A phenylalanine on a loop of the target, a MerR family transcriptional regulator from Exiguobacterium, gives this site its character. It joins nonpolar side chains from a neighboring helix to form a hydrophobic patch, with charged residues nearby. The structures and binding outcomes that follow are computational estimates, and none has been measured.

Target: MYTISEISRLTQTTAHTIRYYEKEGLLFPSRTANGVRRYDETQLTWLRFVLRLRATHMPIEQIRQYVDLFLSSSDEHDTTNDRLRLLEAHQQTVRAQLQELQQTEQMITDKIAAYRRLHPSVSTDPVRFP

Starting binder: SVEEIRELYEEFKKMLEELEKRLEEFKEKYGPSKELNILLSFAGGIMSGVEDDYSSEEELEHFRRNYPYQFRLYQRIAERLERLEKKAEAQ

Co-folded model of the target and the binder:
């Protein structure tokens, strides 16, 4: 079991942000008998996943839909396919983001090569920044 | 109004406390399970999200905006507990 300070350190995320996700209904800590927040390995794994979804711009409402589907799932009404569709849709946006980054990296590479070709004396020295 | 939001907040906290009590009573009667521990975690998490210092109008407005979602999660937990109770009574 982890405290909020420990989970904050492990995820490199402030306690303020972790509490924000709790208030948004995206993170669900365990409680001790005295009401003290505790996080287990399952909740740490879930938080890491939420952080990656948010860093790739998944809307909070879509993460909420995922949680709602998970909690509403039963033998009579299995929401596995609905949850899969949400994740697949976001996977496509992550793939698009990856393509944009690859294009940007290539453009920068080409610009650097062009600059070094025009200025050979600069390219023989290390680039120094202040 | 701010007073109406505060009354809703206090009512919702009471509902969550009652739900946590029902979940704990079920656990004492029928023993722990993976599903029950998940429901307890979600109920505690909703409570954690609403327990903080909601003394400011800004924080109460945040509660008001999130209440439909948090109430829906409460309903899902209550529904799953009801199914567990029916299964336990049938056995």
């Amino acid at each position: 079991m982890y405290t909020i300070s420990e989970i904050s350190r492990l995820t490199q995320t402030t306690a303020h942000t972790i509490r924000y996700y709790e208030k948004e209904g995206l993170l669900f800590p365990s409680r001790t008998a005295n009401g003290v927040r505790r996080y287990d390995e399952t909740q740490l794994t879930w938080l890491r996943f939420v952080l990656r979804l948010r860093a790739t711009h998944m809307p909070i409402e879509q993460i909420r839909q995922y949680v709602d589907l998970f909690l509403s799932s039963s033998d009579e009404h299995d929401t596995t396919n609905d949850r899969l569709r949400l994740l697949e849709a976001h996977q496509q946006t992550v793939r698009a983001q990856l393509q944009e980054l690859q294009q940007t990296e290539q453009m920068i590479t080409d610009k650097i090569a062009a600059y070094r070709r025009l200025h050979p004396s600069v390219s023989t020295d290390p680039v120094r920044f202040p | 109004s701010v007073e109406e939001i505060r009354e809703l907040y206090e009512e919702f906290k009471k509902m969550l406390e009652e739900l946590e009590k029902r979940l704990e009573e079920f656990k004492e009667k029928y023993g722990p399970s993976k599903e029950l521990n998940i429901l307890l975690s979600f109920a505690g998490g909703i409570m954690s999200g609403v327990e903080d210092d909601y003394s400011s109008e800004e924080e109460l407005e945040h509660f008001r905006r999130n209440y439909p979602y948090q109430f829906r999660l409460y309903q899902r937990i209550a529904e799953r507990l009801e199914r567990l109770e029916k299964k336990a009574e049938a056995q």

The 91-residue binder covers the target's Phe28, Val67, Phe70 and Leu71 with side chains from its second and third helices. Each variant is made from the running best, initially this starting design. Replaced residues always belong to the binder.

Computationally, the binder carrying lysine in place of Arg72 binds comparably to the running best. Both side chains reach from the third helix to form a salt bridge with the target's Asp68, so either positive group appears to serve. Arginine stays.

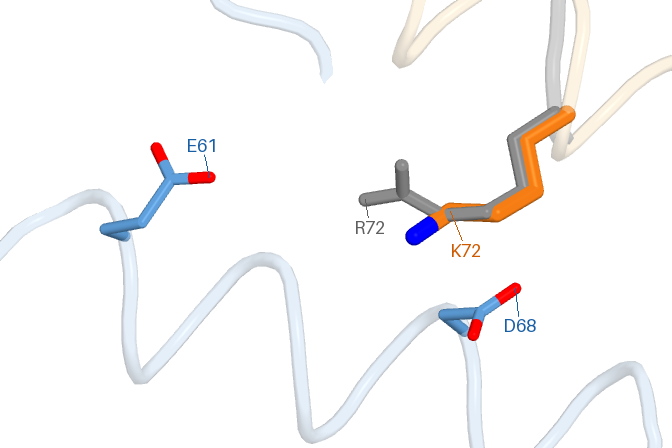
Lysine in place of Arg72 near the target's Glu61 and Asp68, with the old side chain gray, the new one orange and target residues blue. Each close-up shows one of several predicted models, with close polar atoms joined by dashes; only those that persist from model to model count as bonds in the text.

If glutamate is put in place of Gly49, glutamine in place of Glu51 and arginine in place of Asn66, the binder is predicted to bind far worse. No reliable pose emerges, and the variant is dropped. Glutamine cannot keep Glu51's salt bridge to the target's Arg31, while arginine puts positive charge where Asn66 hydrogen-bonded to the target's Arg64. Either could hurt, as could enlarging the glycine.

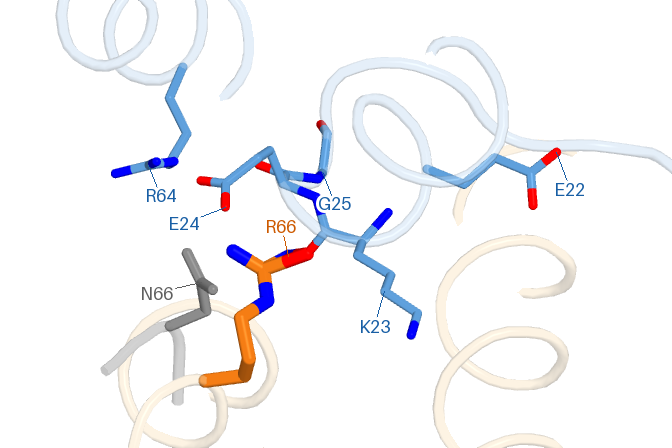
Arginine in place of Asn66, with the target's Lys23, Glu24 and Arg64.

With glycine in place of Ser1 and lysine in place of Glu7, the binder is expected to bind about as tightly as the running best. Neither position, at the chain's start or on the first helix, holds steady contact with the target, which probably explains the indifference. Neither replacement is kept.

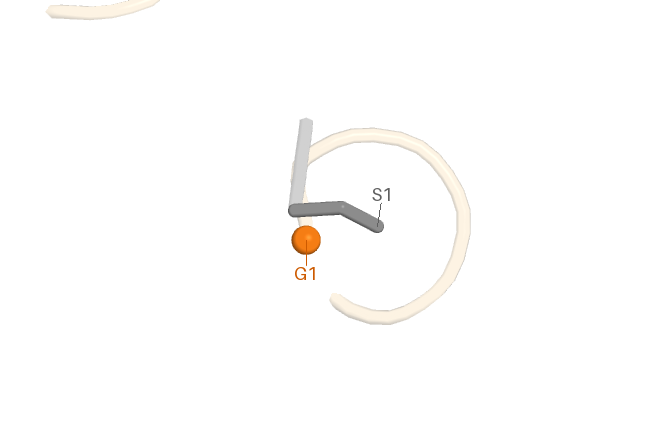
Glycine in place of Ser1, with no target residue close enough to draw.

Swapping in tryptophan in place of Tyr69 and lysine in place of Arg76 leaves a weaker predicted binder, and both are discarded. Tyr69 lay against the target's Gly25 and Arg64, hydrogen-bonding to the Gly25 backbone, and Arg76 paired with the target's Asp68. Tryptophan is bulkier and lacks the hydroxyl, but without a dependable pose the cause remains open.

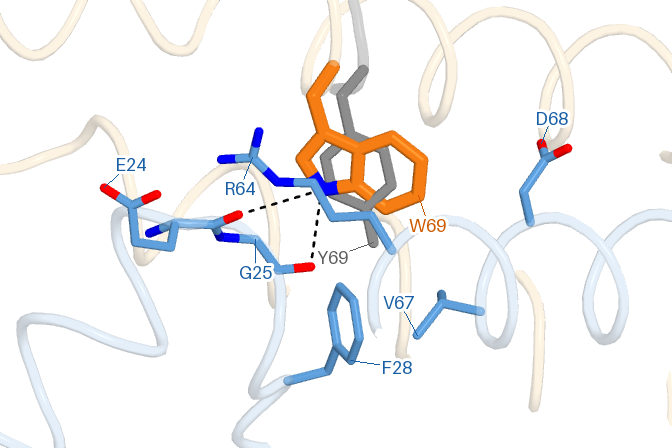
Tryptophan in place of Tyr69, with the target's Gly25, Phe28 and Arg64.

With isoleucine in place of Leu39, glutamate in place of Asp52 and methionine in place of Leu73, the binder should track the running best closely in the model. Position 39 scarcely meets the target. Glu52 trades salt bridges with the target's Arg19 and Arg37 for one with Lys23, and Met73 keeps the target's Phe28 and Leu71 but loses Val67 and Asp68. Preserving chemical character seems tolerated, though nothing is carried forward.

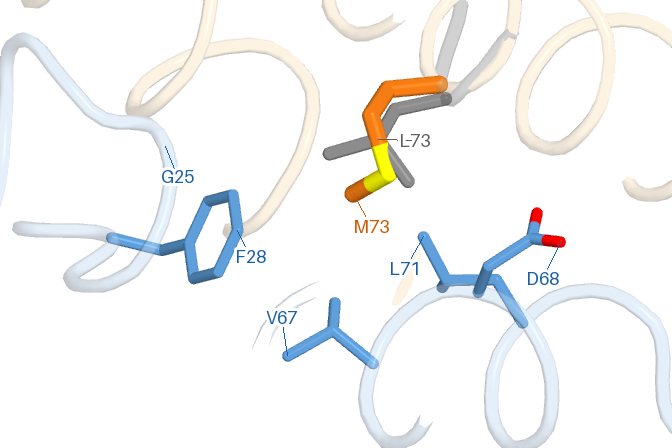
Methionine in place of Leu73, with the target's Phe28, Val67 and Leu71.

Put simply, histidine in place of Ser48, glutamate in place of Gln70 and tyrosine in place of Arg80 make the binder stick far less tightly, as computed. The small Ser48 hydrogen-bonded to the target's Glu22, Arg31 and Arg37, where a ring may not fit. Gln70 and Arg80 bonded to the target's backbone at Lys23 and Phe70, respectively. The new pose is too uncertain to assign blame, and the variant is abandoned.

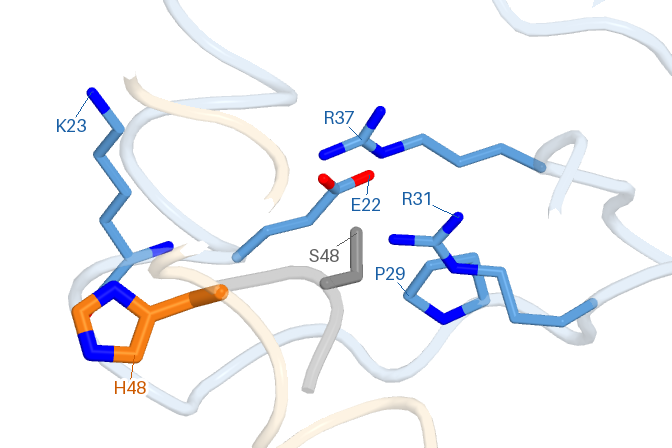
Histidine in place of Ser48, laid onto the earlier design's pose near the target's Glu22, Arg31 and Arg37.

Computationally, the binder carrying phenylalanine in place of both Gln70 and Leu73, and valine in place of Lys87, compares unfavorably with the running best. Leu73 nestled among the target's Phe28, Val67 and Leu71, while Lys87 only grazed the target's Asp75. Rigid rings may crowd this surface, although no trustworthy pose confirms it. The starting design stands.

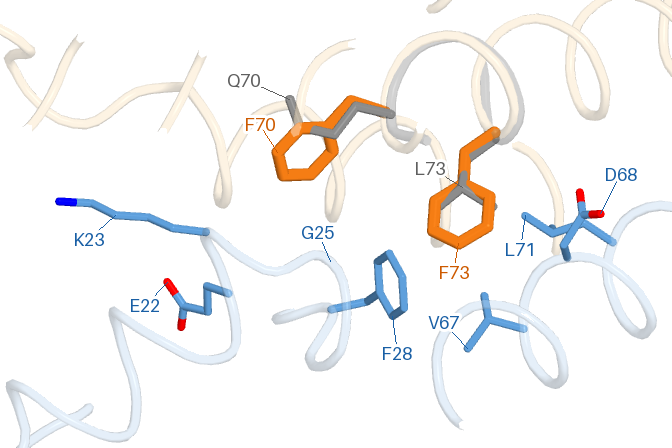
Phenylalanine in place of Leu73 and Gln70, with the target's Lys23, Phe28, Val67 and Leu71.

If aspartate is put in place of Glu59 and histidine in place of Arg76, the binder is predicted to bind better. His76 still rests on the target's Leu71 and Ser72, exchanging the salt bridge to Asp68 for a hydrogen bond. Position 59 loses a faint touch on the target's Lys23. A compact ring may suit the patch's edge, but the contacts do not clearly explain the gain. This becomes the running best.

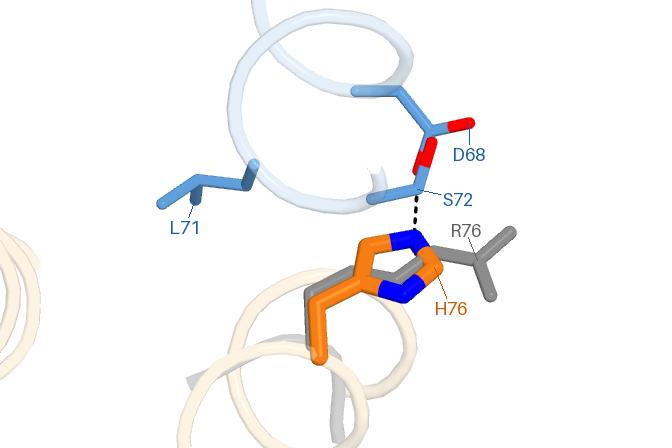
Histidine in place of Arg76, with the target's Asp68, Leu71 and Ser72.

With leucine in place of Gln70, the binder is expected to bind more tightly, and leucine is kept. By now the glutamine only brushes the target's Lys23 and Gly25, as does its replacement. The benefit may be indirect: the binder's Ile46 now meets the target's Phe28, Ser48 leans on Arg31, and Asn66 bonds to the Lys23 backbone, although Ser41 loses its bond to Gln43.

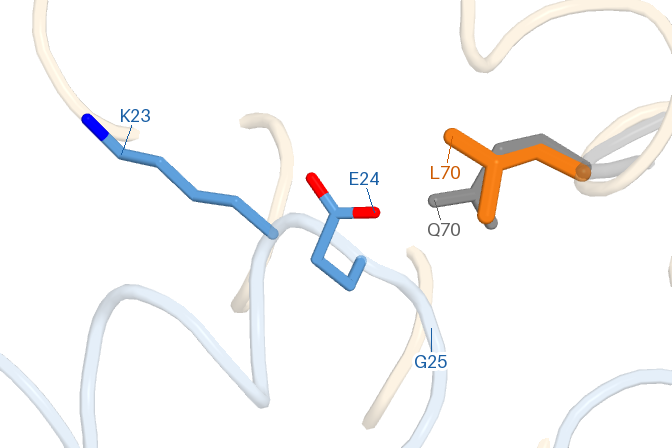
Leucine in place of Gln70, with the target's Lys23, Glu24 and Gly25.

Swapping in methionine in place of Asp53, glutamate in place of Asp59 and tyrosine in place of Phe71 leaves an about equally good predicted binder. Met53 newly lies against the target's Lys23 and Glu59 forms a salt bridge with it, while position 71 stays out of contact. The binder's Asp52 also nears the target's like-charged Glu22, perhaps offsetting those gains. The running best is unchanged.

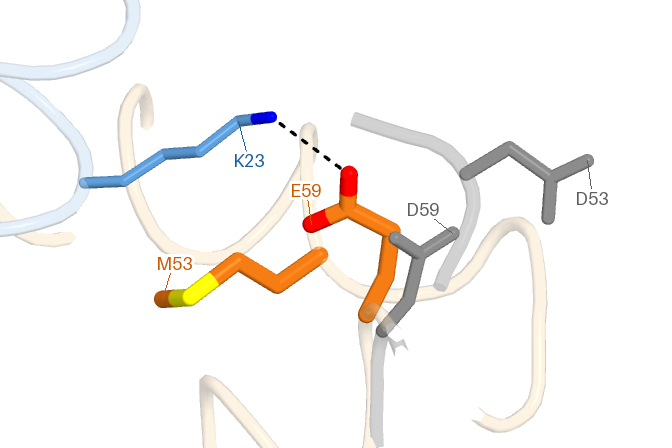
Methionine in place of Asp53 and glutamate in place of Asp59 beside the target's Lys23, with the old binder laid onto the new pose.

With leucine in place of Met47, methionine in place of Asp53 and glutamate in place of Asp59, the binder is predicted to outbind the running best. The same Lys23 contacts and unfavorable charge pairing return. Now Leu47, on the second helix, also lies against the target's Arg31, which gains a salt bridge from the binder's Glu20. That suggests leucine helps, though omitting Tyr71 could also matter. All three are kept.

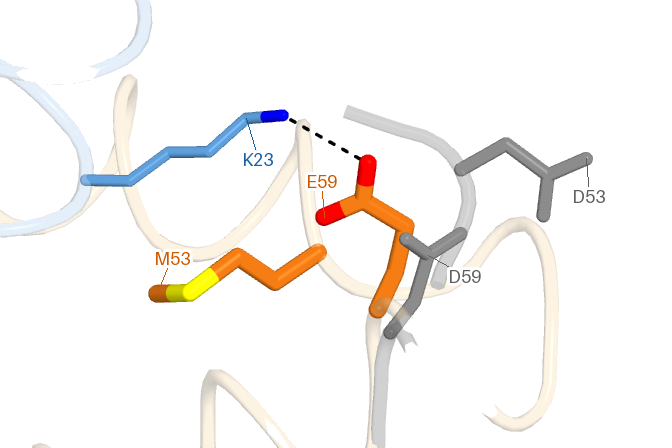
Methionine in place of Asp53 and glutamate in place of Asp59, with the target's Lys23 and the old binder laid onto the new pose.

In short, lysine in place of Ile46, asparagine in place of Arg72 and tyrosine in place of Arg80 make the modelled binder stick far less tightly. It finds no convincing pose and is set aside. Lysine brings charge to a nonpolar contact with the target's Phe28, asparagine cannot form the Asp68 salt bridge, and tyrosine may miss Arg80's bond to the Leu71 backbone. Any of these could contribute.

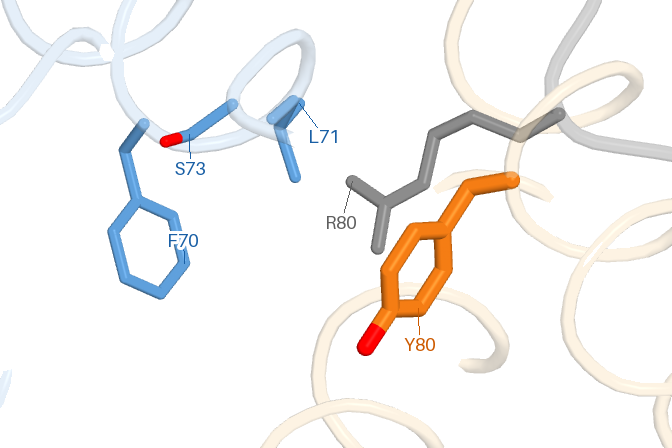
Tyrosine in place of Arg80, with the target's Phe70, Leu71 and Ser73.

Computationally, the binder carrying glycine in place of Ser1, methionine in place of Ile38 and glycine in place of Tyr54 compares favorably with the running best, and succeeds it. Like isoleucine, Met38 rests on the target's Phe70, and the binder's Arg80 gains a bond to the target's Ser73 backbone. Both glycines occupy loops without steady target contact. Flexible methionine may fit the ring better, but its effect is not isolated.

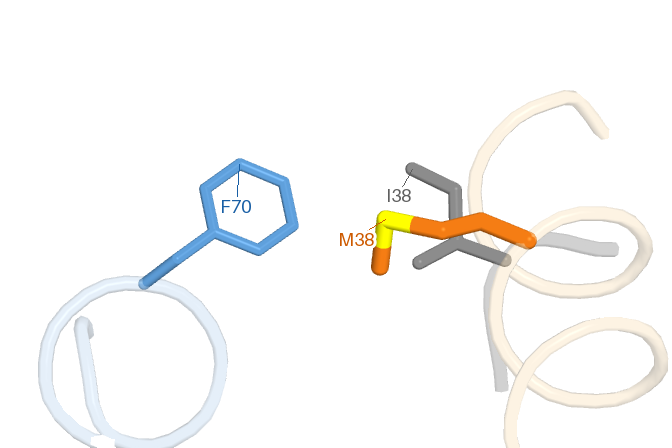
Methionine in place of Ile38, with the target's Phe70.

If arginine is put in place of Glu20, glutamate in place of Met38 and arginine in place of His76, the binder is predicted to bind far worse. Arg20 faces the target's Arg31 with like charge instead of a salt bridge, and Glu38 largely withdraws from the target's Phe70. These losses plausibly outweigh Arg76's restored salt bridge to Asp68. None is retained.

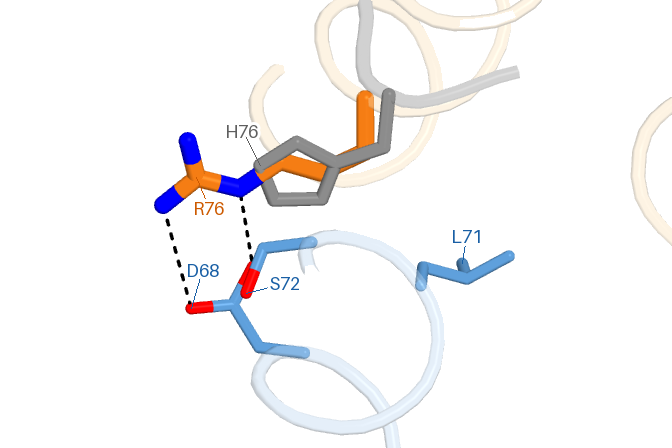
Arginine in place of His76, with the target's Asp68, Leu71 and Ser72.

With glutamine in place of Glu59, methionine in place of Arg72 and glutamine in place of Arg80, the binder is expected to bind far less tightly. Gln59 and Met72 still reach the target's Lys23 and Asp68, respectively, but without salt bridges, and Gln80 loses the bond to the Phe70 backbone. Mere contact apparently cannot substitute for these charges taken together, and the variant is dropped.

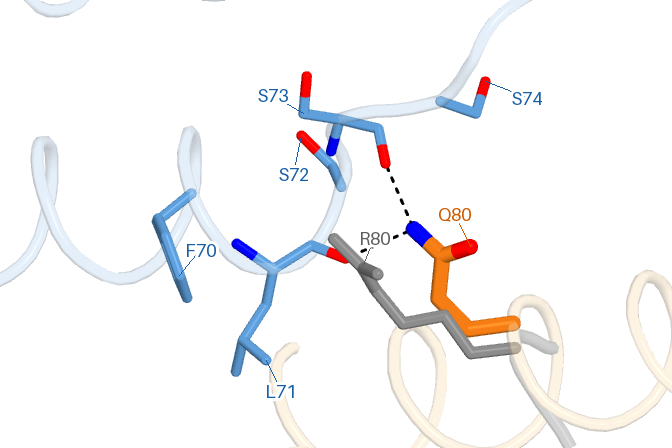
Glutamine in place of Arg80, with the target's Phe70, Leu71 and Ser73.

Swapping in threonine in place of Glu51 leaves a weaker predicted binder, so glutamate stays. Short, neutral threonine loses the salt bridge to the target's Arg31, and the binder's Leu47 and Ser48 stop packing against Arg31 and Arg37. The glutamate probably steadies this whole part of the second helix against the target.

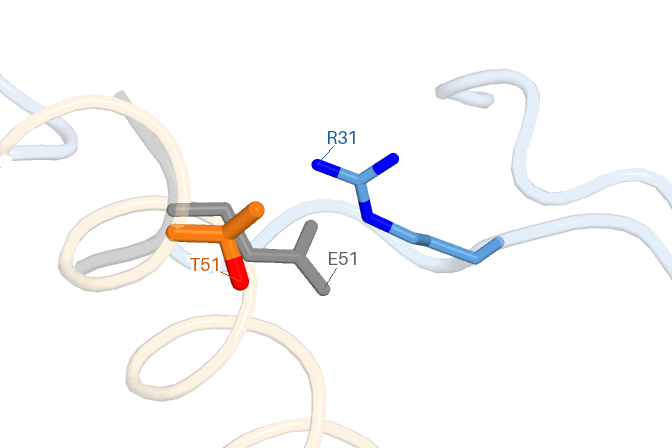
Threonine in place of Glu51, with the target's Arg31.

The best design overall carries Gly1, Met38, Leu47, Met53, Gly54, Leu70 and His76, with position 59 back at its original glutamate. It is predicted to bind far better than the starting design, through a confidently modelled interface.

Final binder: GVEEIRELYEEFKKMLEELEKRLEEFKEKYGPSKELNMLLSFAGGILSGVEDMGSSEEELEHFRRNYPYLFRLYQHIAERLERLEKKAEAQ

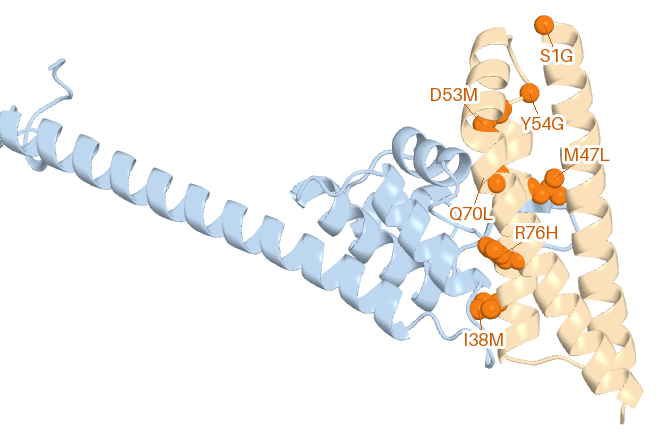
The final complex, with the target pale blue, the binder pale orange and side chains that differ from the start as orange spheres.

The predictions favor nonpolar side chains at binder positions 38, 42, 46, 73 and 77, covering the target's Phe28, Val67, Phe70 and Leu71, with leucine at 70 nearby. Around the target's Arg31 they favor glutamate at 51 and, less certainly, at 20, alongside leucine at 47 and a small serine at 48. Methionine at 53 and glutamate at 59 serve the target's Lys23, while Asn66 and Tyr69 engage its Arg64 and loop backbone. The target's Asp68 suits a positive residue at 72 and histidine at 76, and arginine at 80 holds the backbone nearby.

The predictions discourage charge on the hydrophobic patch, positive residues facing the target's arginines, neutralized salt bridges, and bulkier rings at 48, 69, 73 or 80. Most of these cautions rest on combined replacements; only leucine at 70, the choice of positive residue at 72 and glutamate at 51 have been tested alone.